Biochemist: The nanobody covers a patch of short strands and loops on the global nitrogen transcriptional regulator from Compsopogonales, possibly just one domain of it.

Target: MYYNHFSLPVDWSVLVHDLNCMSETIVINKGDIILLNNSSLVYINLQGIVAISKRYLSNKFITLYLLTSANCIFFIDNKVNYYLEGKALTSSKLLVVTFKDFINLRTHYQNILGFELNSLMVKLNYIELFANMLYHKNIRNRLINFFLIMCKNFGLIYSSGIMIDFSISHLDIATIIGASRIMVTRILNELKKNL

Starting nanobody: QVQLVESGGGLVQAGGSLRLSCAASERTSILSVTGWFRQAPGKEREFVAAITSSFGKMDYADSVKGRFTISRDNNKNTISLQMNSLKPEDTAVYYCAAARVQFGSYGPDKFRHWGQGTQVTVSS

In silico complex, binder last:
């Protein structure tokens, strides 16, 4: 039963402050790609939106979920023939912590387990939503479903409606919904005409 | 803070060989990518070779493919560059570089940790 995002009780400013001395912060610009392929590390998103995709060594590719603020990528075992790839949909900041240091946080912070569980629940929710979206064979319906997912998770409520306060390229949308950029552009133009 | 210390530079005749070594203060398994850059006088720092902690993938600049070999010894926390068939245009200061996060490209701006450099001079 997923009525809303599972949120952490921990204040991010406190957690980031305490992690600073045992971590490395990186900035990734919109459109940058990072490889999430080291099981000795834990990646914590402090700011921004990163599309997390599974890429096989055969170059097969699927977007699994969106990594948002206050969420982490758990211990990734890259012993198989694939790796995770992160593409920054917006300018983003990641905190990189060694697995050892992250485990040691459990001895000092009661809410680290809650953070881990929340990150897992957000991931499962996106995987479920994206699976339902991709089940549609009609690309127009996939695109509509994608925007419904985006409004639910990132929508800002105004008196006139719901607004998403960042832009996503037509190419990024196409990649996520498994369509061509040209098809996405065409459908978006058709939707604008029906206003 | 990751510390990187290069060694093995020197003067060599064209067609000769050198082996560079880089000692890391952290275990090389937690450095998602390690590699070598070089900078000739008056030029920008350029990518030479990299090796990843995952899968051990090795990548080389086109100018050094077939001549240079990168390797990693996780027991000694070292990264090595075997340079064969050296040319005068290989003359440069060689830098060891590392990053905990691997990007999809090998620009100098993608590496957070750098050594001091070691001079390689190839005489004609």
């Amino acid at each position: 039963m997923y009525y809303n995002h599972f949120s952490l009780p921990v204040d991010w400013s406190v957690l980031v402050h305490d992690l600073n001395c045992m971590s490395e912060t990186i900035v990734i610009n919109k459109g940058d790609i990072i490889l999430l392929n080291n099981s000795s590390l834990v990646y914590i998103n402090l700011q921004g939106i990163v599309a997390i995709s599974k890429r096989y060594l055969s170059n097969k590719f699927i977007t699994l979920y969106l990594l948002t603020s206050a969420n982490c990528i758990f211990f990734i075992d890259n012993k198989v023939n694939y790796y995770l790839e992160g593409k920054a949909l917006t300018s983003s900041k990641l905190l990189v912590v060694t697995f050892k240091d992250f485990i040691n946080l459990r001895t000092h912070y009661q809410n680290i387990l809650g953070f881990e569980l929340n990150s897992l629940m957000v991931k499962l929710n996106y995987i479920e939503l994206f699976a339902n979206m991709l089940y549609h064979k009609n690309i127009r319906n996939r695109l509509i479903n994608f925007f419904l997912i985006m409004c639910k998770n990132f929508g800002l409520i105004y008196s006139s409606g719901i607004m998403i306060d960042f832009s996503i390229s037509h190419l990024d949308i196409a990649t996520i919904i498994g369509a061509s950029r040209i098809m996405v552009t065409r459908i978006l133009n058709e939707l604008k005409k029906n206003l | 803070q990751v510390q990187l210390v290069e060694s093995g530079g020197g003067l060599v005749q064209a067609g000769g060989s050198l082996r560079l070594s880089c000692a890391a203060s952290e275990r090389t398994s937690i450095l998602s990518v390690t590699g070598w850059f070089r900078q000739a006088p008056g030029k920008e720092r350029e990518f030479v070779a990299a090796i990843t902690s995952s899968f051990g993938k090795m990548d080389y600049a086109d100018s050094v493919k077939g001549r240079f070999t990168i390797s990693r010894d996780n027991n000694k926390n070292t990264i090595s560059l075997q340079m064969n068939s050296l040319k005068p245009e290989d003359t440069a200061v060689y830098y060891c570089a590392a990053a905990r996060v691997q990007f999809g490209s090998y620009g100098p701006d993608k590496f957070r940790h750098w050594g001091q450099g070691t001079q390689v001079t190839v005489s004609s």

What does that surface offer?

Structural biologist: Numbering sequentially along each chain, the target presents hydrophobic Ile26, Ile34 and Val96, acidic Glu24 and Asp32, and a loop bearing Asn37 and Asn38. CDR3 lies on the strands, while CDR1 and CDR2 meet the loop. Every structure and binding outcome here is a model's prediction, with nothing measured.

Biochemist: Take phenylalanine 103 to valine in CDR3, where the ring rests against target Asp32 and Ile34.

Structural biologist: Predicted binding is reduced. Valine keeps Asp32 but loses Ile34, probably being too short to cover that hydrophobic surface.

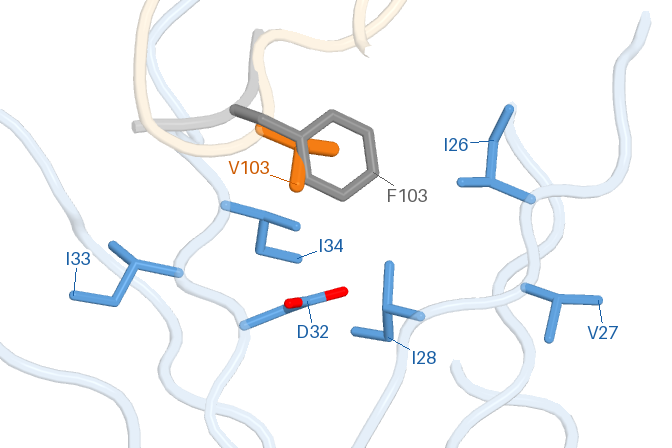
Phenylalanine 103 to valine near Asp32 and Ile34, with the old side chain gray, the new one orange and target residues blue. The close-ups each come from a single predicted structure, whose polar contacts are dashed; the text follows the consensus of the predictions, so the two can differ.

Biochemist: In CDR1, Ser32 hydrogen-bonds to target Asn38. What about serine 32 to asparagine?

Structural biologist: It scores far below the starting design. No reliable pose emerges, so I can only suspect that the larger side chain doesn't fit.

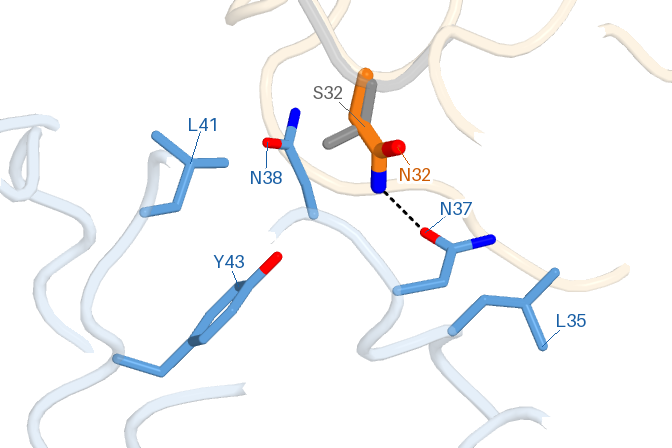
Serine 32 to asparagine beside target Asn37 and Asn38.

Biochemist: And phenylalanine 55 to tyrosine, where CDR2 just grazes target Asn78, Val80 and Tyr82?

Structural biologist: Predicted binding is essentially unchanged. Tyrosine only brushes the same region, so its hydroxyl seems to have little to engage.

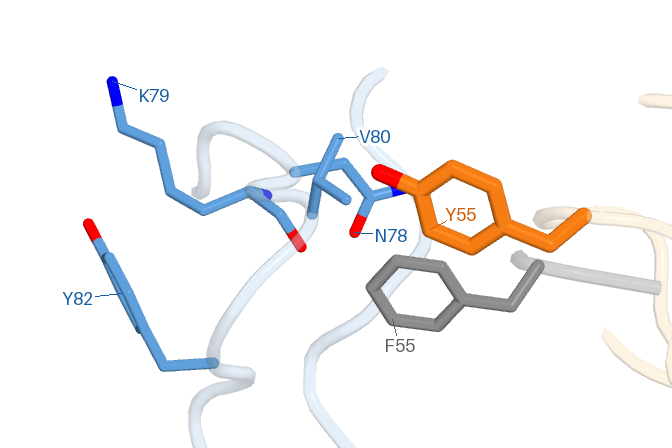
Phenylalanine 55 to tyrosine near target Asn78, Val80 and Tyr82.

Biochemist: Gln102 in CDR3 lies against target Leu35, pairs with its backbone and hydrogen-bonds to Asn37. How does glutamine 102 to phenylalanine fare?

Structural biologist: Predicted affinity falls. The Leu35 contacts survive and binder Phe55 gains target Tyr83, but the ring cannot hydrogen-bond to Asn37. Binder Gly104 also loses its backbone bond to target Ile33, suggesting a disturbed loop.

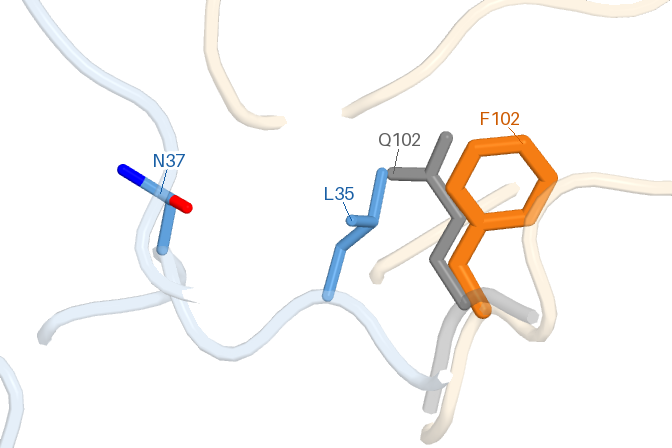
Glutamine 102 to phenylalanine beside target Leu35 and Asn37.

Biochemist: Back at the serine bonded to target Asn38, what does serine 32 to aspartate do?

Structural biologist: It is predicted to weaken binding greatly. Aspartate still bonds to Asn38, so the contacts don't explain it. Taken with asparagine, it suggests a site with room only for something small.

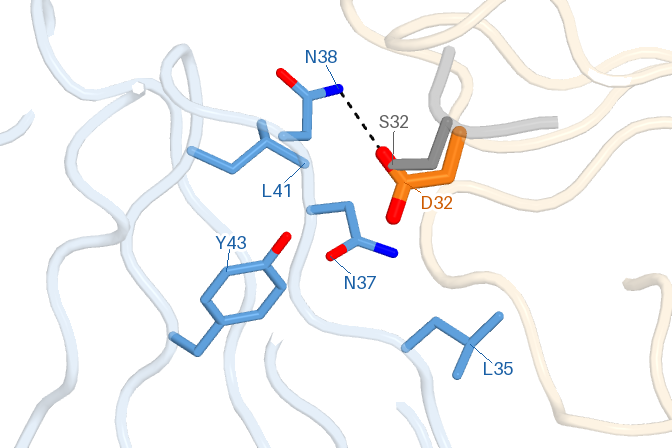
Serine 32 to aspartate beside target Asn37 and Asn38.

Biochemist: Val101 in CDR3 nestles among target Ile26, Ile34 and Val96. Suppose we change valine 101 to alanine?

Structural biologist: Predicted binding is sharply reduced. Alanine touches both isoleucines but misses Val96, and binder Phe103 slips off target Asp32. Removing valine's branches probably leaves the hydrophobic hollow underfilled.

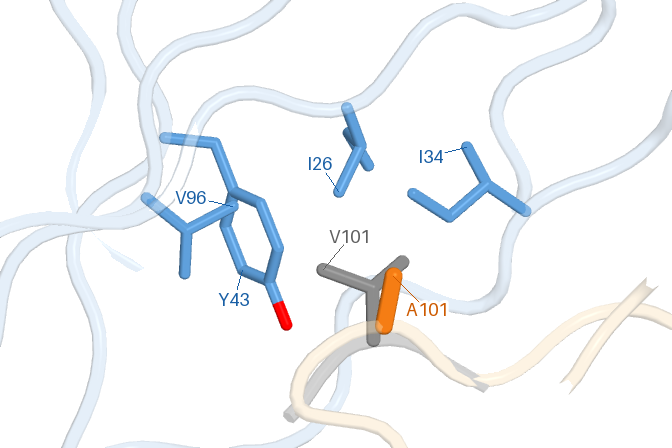
Valine 101 to alanine among target Ile26, Ile34, Tyr43 and Val96.

Biochemist: How about arginine 112 to lysine? The CDR3 arginine lies against target Glu24, forms a salt bridge with it, and bonds to the Thr25 backbone.

Structural biologist: That scores about level with the starting design, which remains the incumbent. Lysine keeps the packing and the Thr25 bond without the salt bridge, so that bridge appears dispensable.

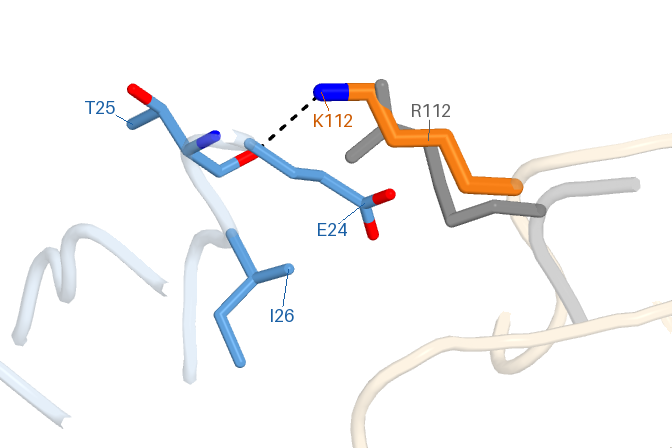
Arginine 112 to lysine near target Glu24 and Thr25.

Biochemist: Now a combination: serine 29 to aspartate, valine 101 to isoleucine and phenylalanine 103 to aspartate. The backbone of Ser29 in CDR1 bonds to target Asn38, while the other two cover the patch around target Ile34.

Structural biologist: Predicted affinity falls steeply, and the model finds no convincing pose. A carboxylate at 103 could be unwelcome beside target Asp32 and Ile34, but this variant cannot assign blame.

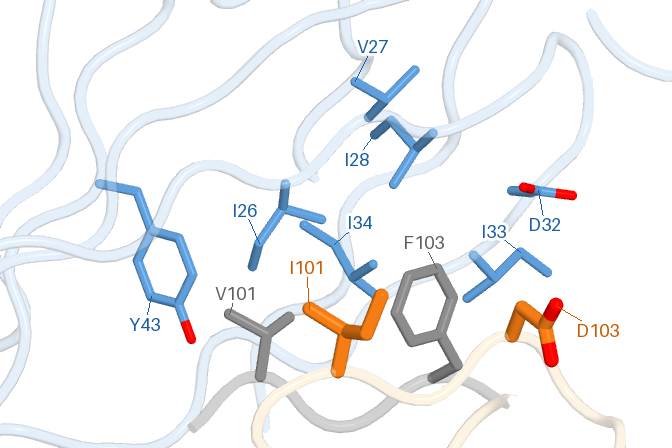
Valine 101 to isoleucine and phenylalanine 103 to aspartate near target Ile26, Asp32 and Ile34.

Biochemist: And serine 29 to aspartate alone, at that backbone contact with target Asn38?

Structural biologist: Predicted binding is improved, making this the incumbent. The backbone bond stays, while binder Arg100 gains packing on target Val96, and binder Phe103 on target Ile26. Aspartate adds no contact itself, so the benefit may be indirect. This also points to the CDR3 mutations as the combination's problem.

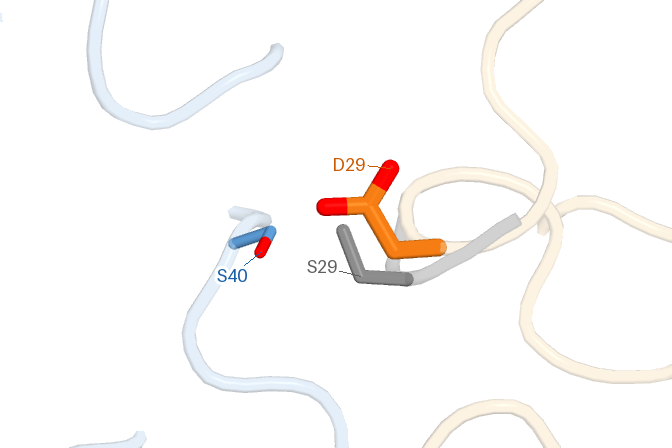
Serine 29 to aspartate near target Ser40.

Biochemist: On that background, consider valine 101 to histidine, glycine 104 to alanine and arginine 112 to histidine. Here Val101 touches target Ile34, Tyr43 and Val96, Gly104 pairs with the Ile33 backbone, and Arg112 bonds to the Thr25 backbone.

Structural biologist: The variant scores far below the incumbent. His101 adds hydrogen bonds to target Glu24 and Tyr43, and Ala104 packs against Ile33, but His112 loses Thr25. Binder Ser53 loses its bond to target Asn38, and the newly gained packing by Arg100 and Phe103 disappears. A bulky polar ring may unseat the loop, though no mutation is isolated.

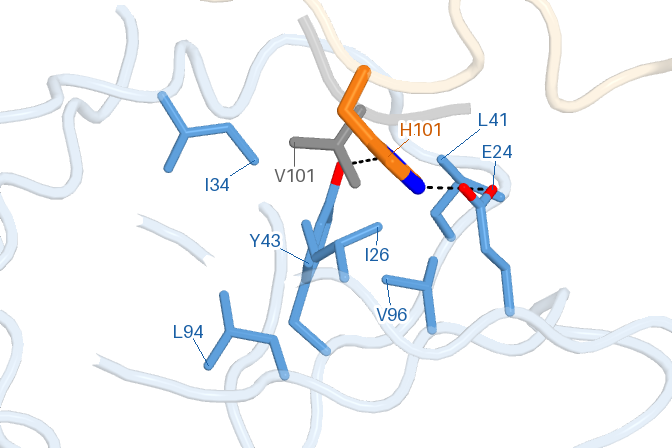
Valine 101 to histidine among target Glu24, Ile26, Ile34, Tyr43 and Val96.

Biochemist: What of aspartate 29 to glutamate, again where the backbone meets target Asn38?

Structural biologist: Predicted affinity holds steady, and aspartate stays. The backbone bond persists, so the acid's length seems unimportant.

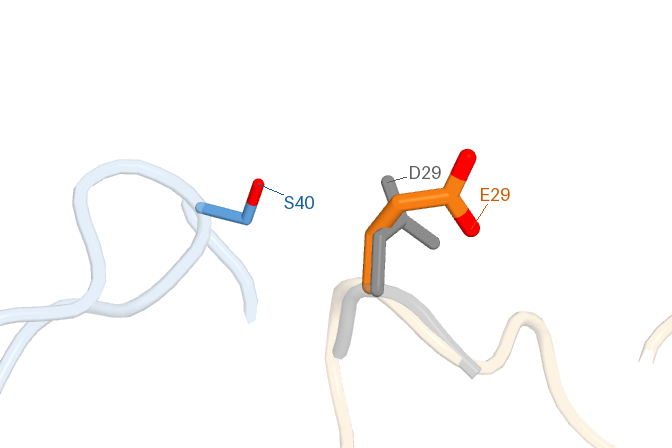
Aspartate 29 to glutamate near target Ser40.

Biochemist: Then glutamine 102 to tyrosine, replacing the partner of target Leu35 and Asn37?

Structural biologist: Predicted binding is greatly reduced. Leu35 is retained, but as with phenylalanine, the Asn37 bond and Gly104's pairing with target Ile33 vanish. Binder Arg100 and Val101 also leave target Val96. An aromatic ring here seems to push CDR3 out of position.

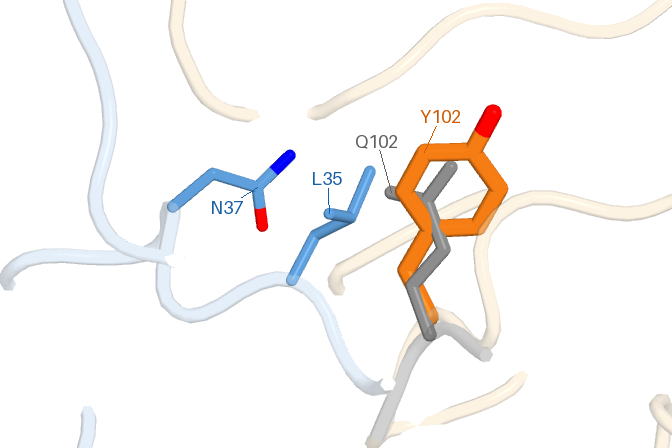
Glutamine 102 to tyrosine beside target Leu35 and Asn37.

Biochemist: Lys110 in CDR3 forms a salt bridge with target Asp32. What happens with lysine 110 to leucine?

Structural biologist: The mutation is predicted to weaken binding. Leucine finds no lasting contact, and binder Phe103 also loses Asp32. The charge pair probably secures this edge of the interface.

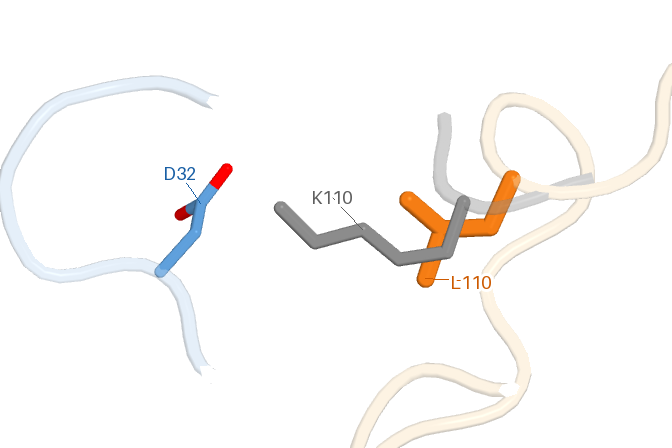
Lysine 110 to leucine near target Asp32.

Biochemist: Take serine 53 to glycine, serine 54 to phenylalanine and glutamine 102 to glutamate together. Ser53 in CDR2 bonds to target Asn38, Ser54 lies against Asn37 and bonds to its backbone, and Gln102 engages Leu35 and Asn37.

Structural biologist: Predicted affinity drops a long way. Phe54 packs against target Asn37 and Tyr83, and Glu102 keeps Leu35, but all these positions lose their hydrogen bonds to the asparagine loop. Packing apparently cannot replace that network, though the individual costs are unknown.

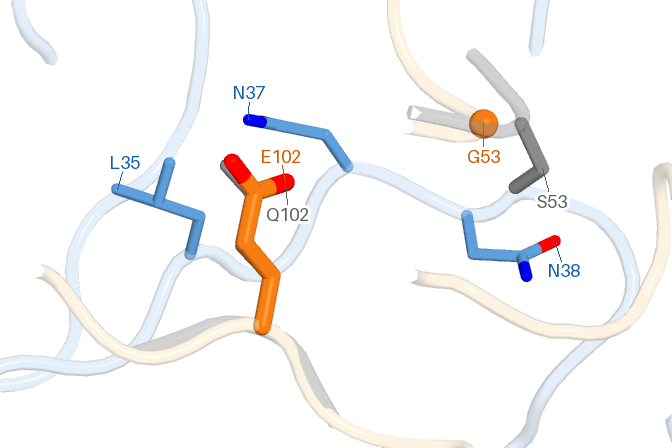
Glutamine 102 to glutamate and serine 53 to glycine near target Leu35, Asn37 and Asn38.

Biochemist: And glycine 104 to serine, where the backbone pairs with target Ile33?

Structural biologist: It scores above the incumbent and replaces it. Serine keeps the pairing and adds packing against Ile33, and it may also restrain the loop. Alanine made similar contacts, but its companion mutations obscured any effect.

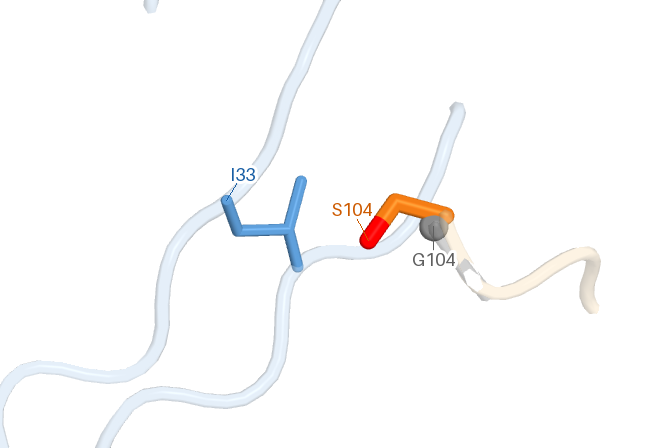
Glycine 104 to serine beside target Ile33.

Biochemist: What about isoleucine 30 to tyrosine, threonine 34 to methionine and phenylalanine 55 to serine? Ile30 in CDR1 rests on target Met22 and Thr98, Thr34 has no stable contact, and Phe55 skims target Asn37, Val80 and Tyr82.

Structural biologist: Predicted affinity rises, and all three are carried forward. Tyr30 keeps Met22 and Thr98 and also reaches target Ser40, while neither Met34 nor Ser55 makes a persistent contact. The ring's wider coverage is a plausible cause, but the others could help by shaping their loops.

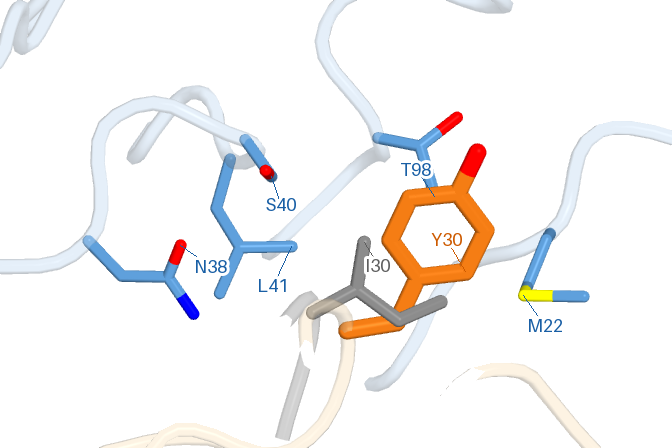
Isoleucine 30 to tyrosine near target Met22, Ser40 and Thr98.

Biochemist: From there, take tyrosine 30 to tryptophan, valine 101 to glutamine and phenylalanine 103 to leucine. Tyr30 covers target Met22, Ser40 and Thr98, Val101 touches Ile26, Ile34 and Tyr43, and Phe103 spans Ile26, Ile28, Asp32 and Ile34.

Structural biologist: Together they are predicted to weaken binding severely, and the nanobody sits differently. Trp30 moves to target Asn37 and Asn38, Gln101 makes only glancing contact, and Leu103 has no consistent partner. Altering these packing residues at once probably removes what held the original pose.

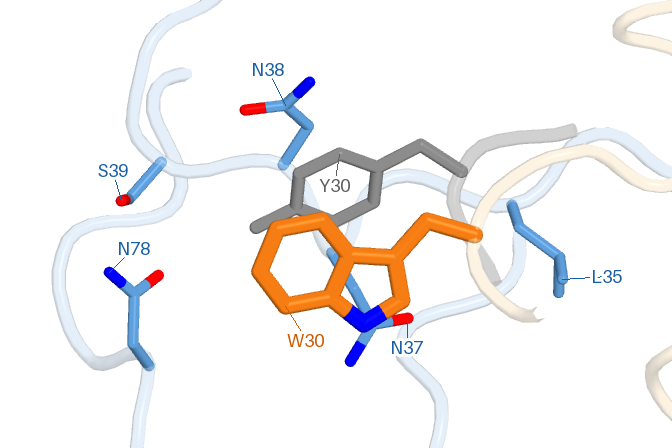
Tyrosine 30 to tryptophan near target Asn37 and Asn38, with the incumbent superimposed on the variant's pose.

Biochemist: Which design comes out best overall?

Structural biologist: The one combining serine 29 to aspartate, isoleucine 30 to tyrosine, threonine 34 to methionine, phenylalanine 55 to serine and glycine 104 to serine. Its predicted binding is far above the starting design's, with a confidently modelled interface.

Final nanobody: QVQLVESGGGLVQAGGSLRLSCAASERTDYLSVMGWFRQAPGKEREFVAAITSSSGKMDYADSVKGRFTISRDNNKNTISLQMNSLKPEDTAVYYCAAARVQFSSYGPDKFRHWGQGTQVTVSS

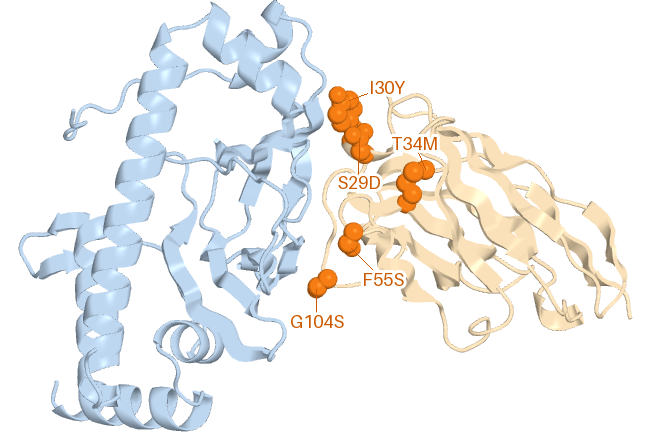
The final complex, with the target pale blue, the binder pale orange and the mutated side chains as orange spheres.

Biochemist: So what does this target want from a binder?

Structural biologist: The predictions favor a CDR3 with valine at 101 and phenylalanine at 103 covering target Ile26 and Ile34. Glutamine at 102 and serine at 104 pair with the target's strand, and lysine at 110 meets target Asp32. Small hydroxyl side chains at binder positions 32, 53 and 54 suit the asparagine loop. An acid at 29 is favored, as is tyrosine at 30 alongside Met34 and Ser55, while 55 and 112 tolerate conservative swaps.

They disfavor shrinking 101 or 103, aromatic rings at 102, asparagine or aspartate at binder position 32, removing the charge at 110, and trading away the hydrogen bonds to target Asn37 and Asn38.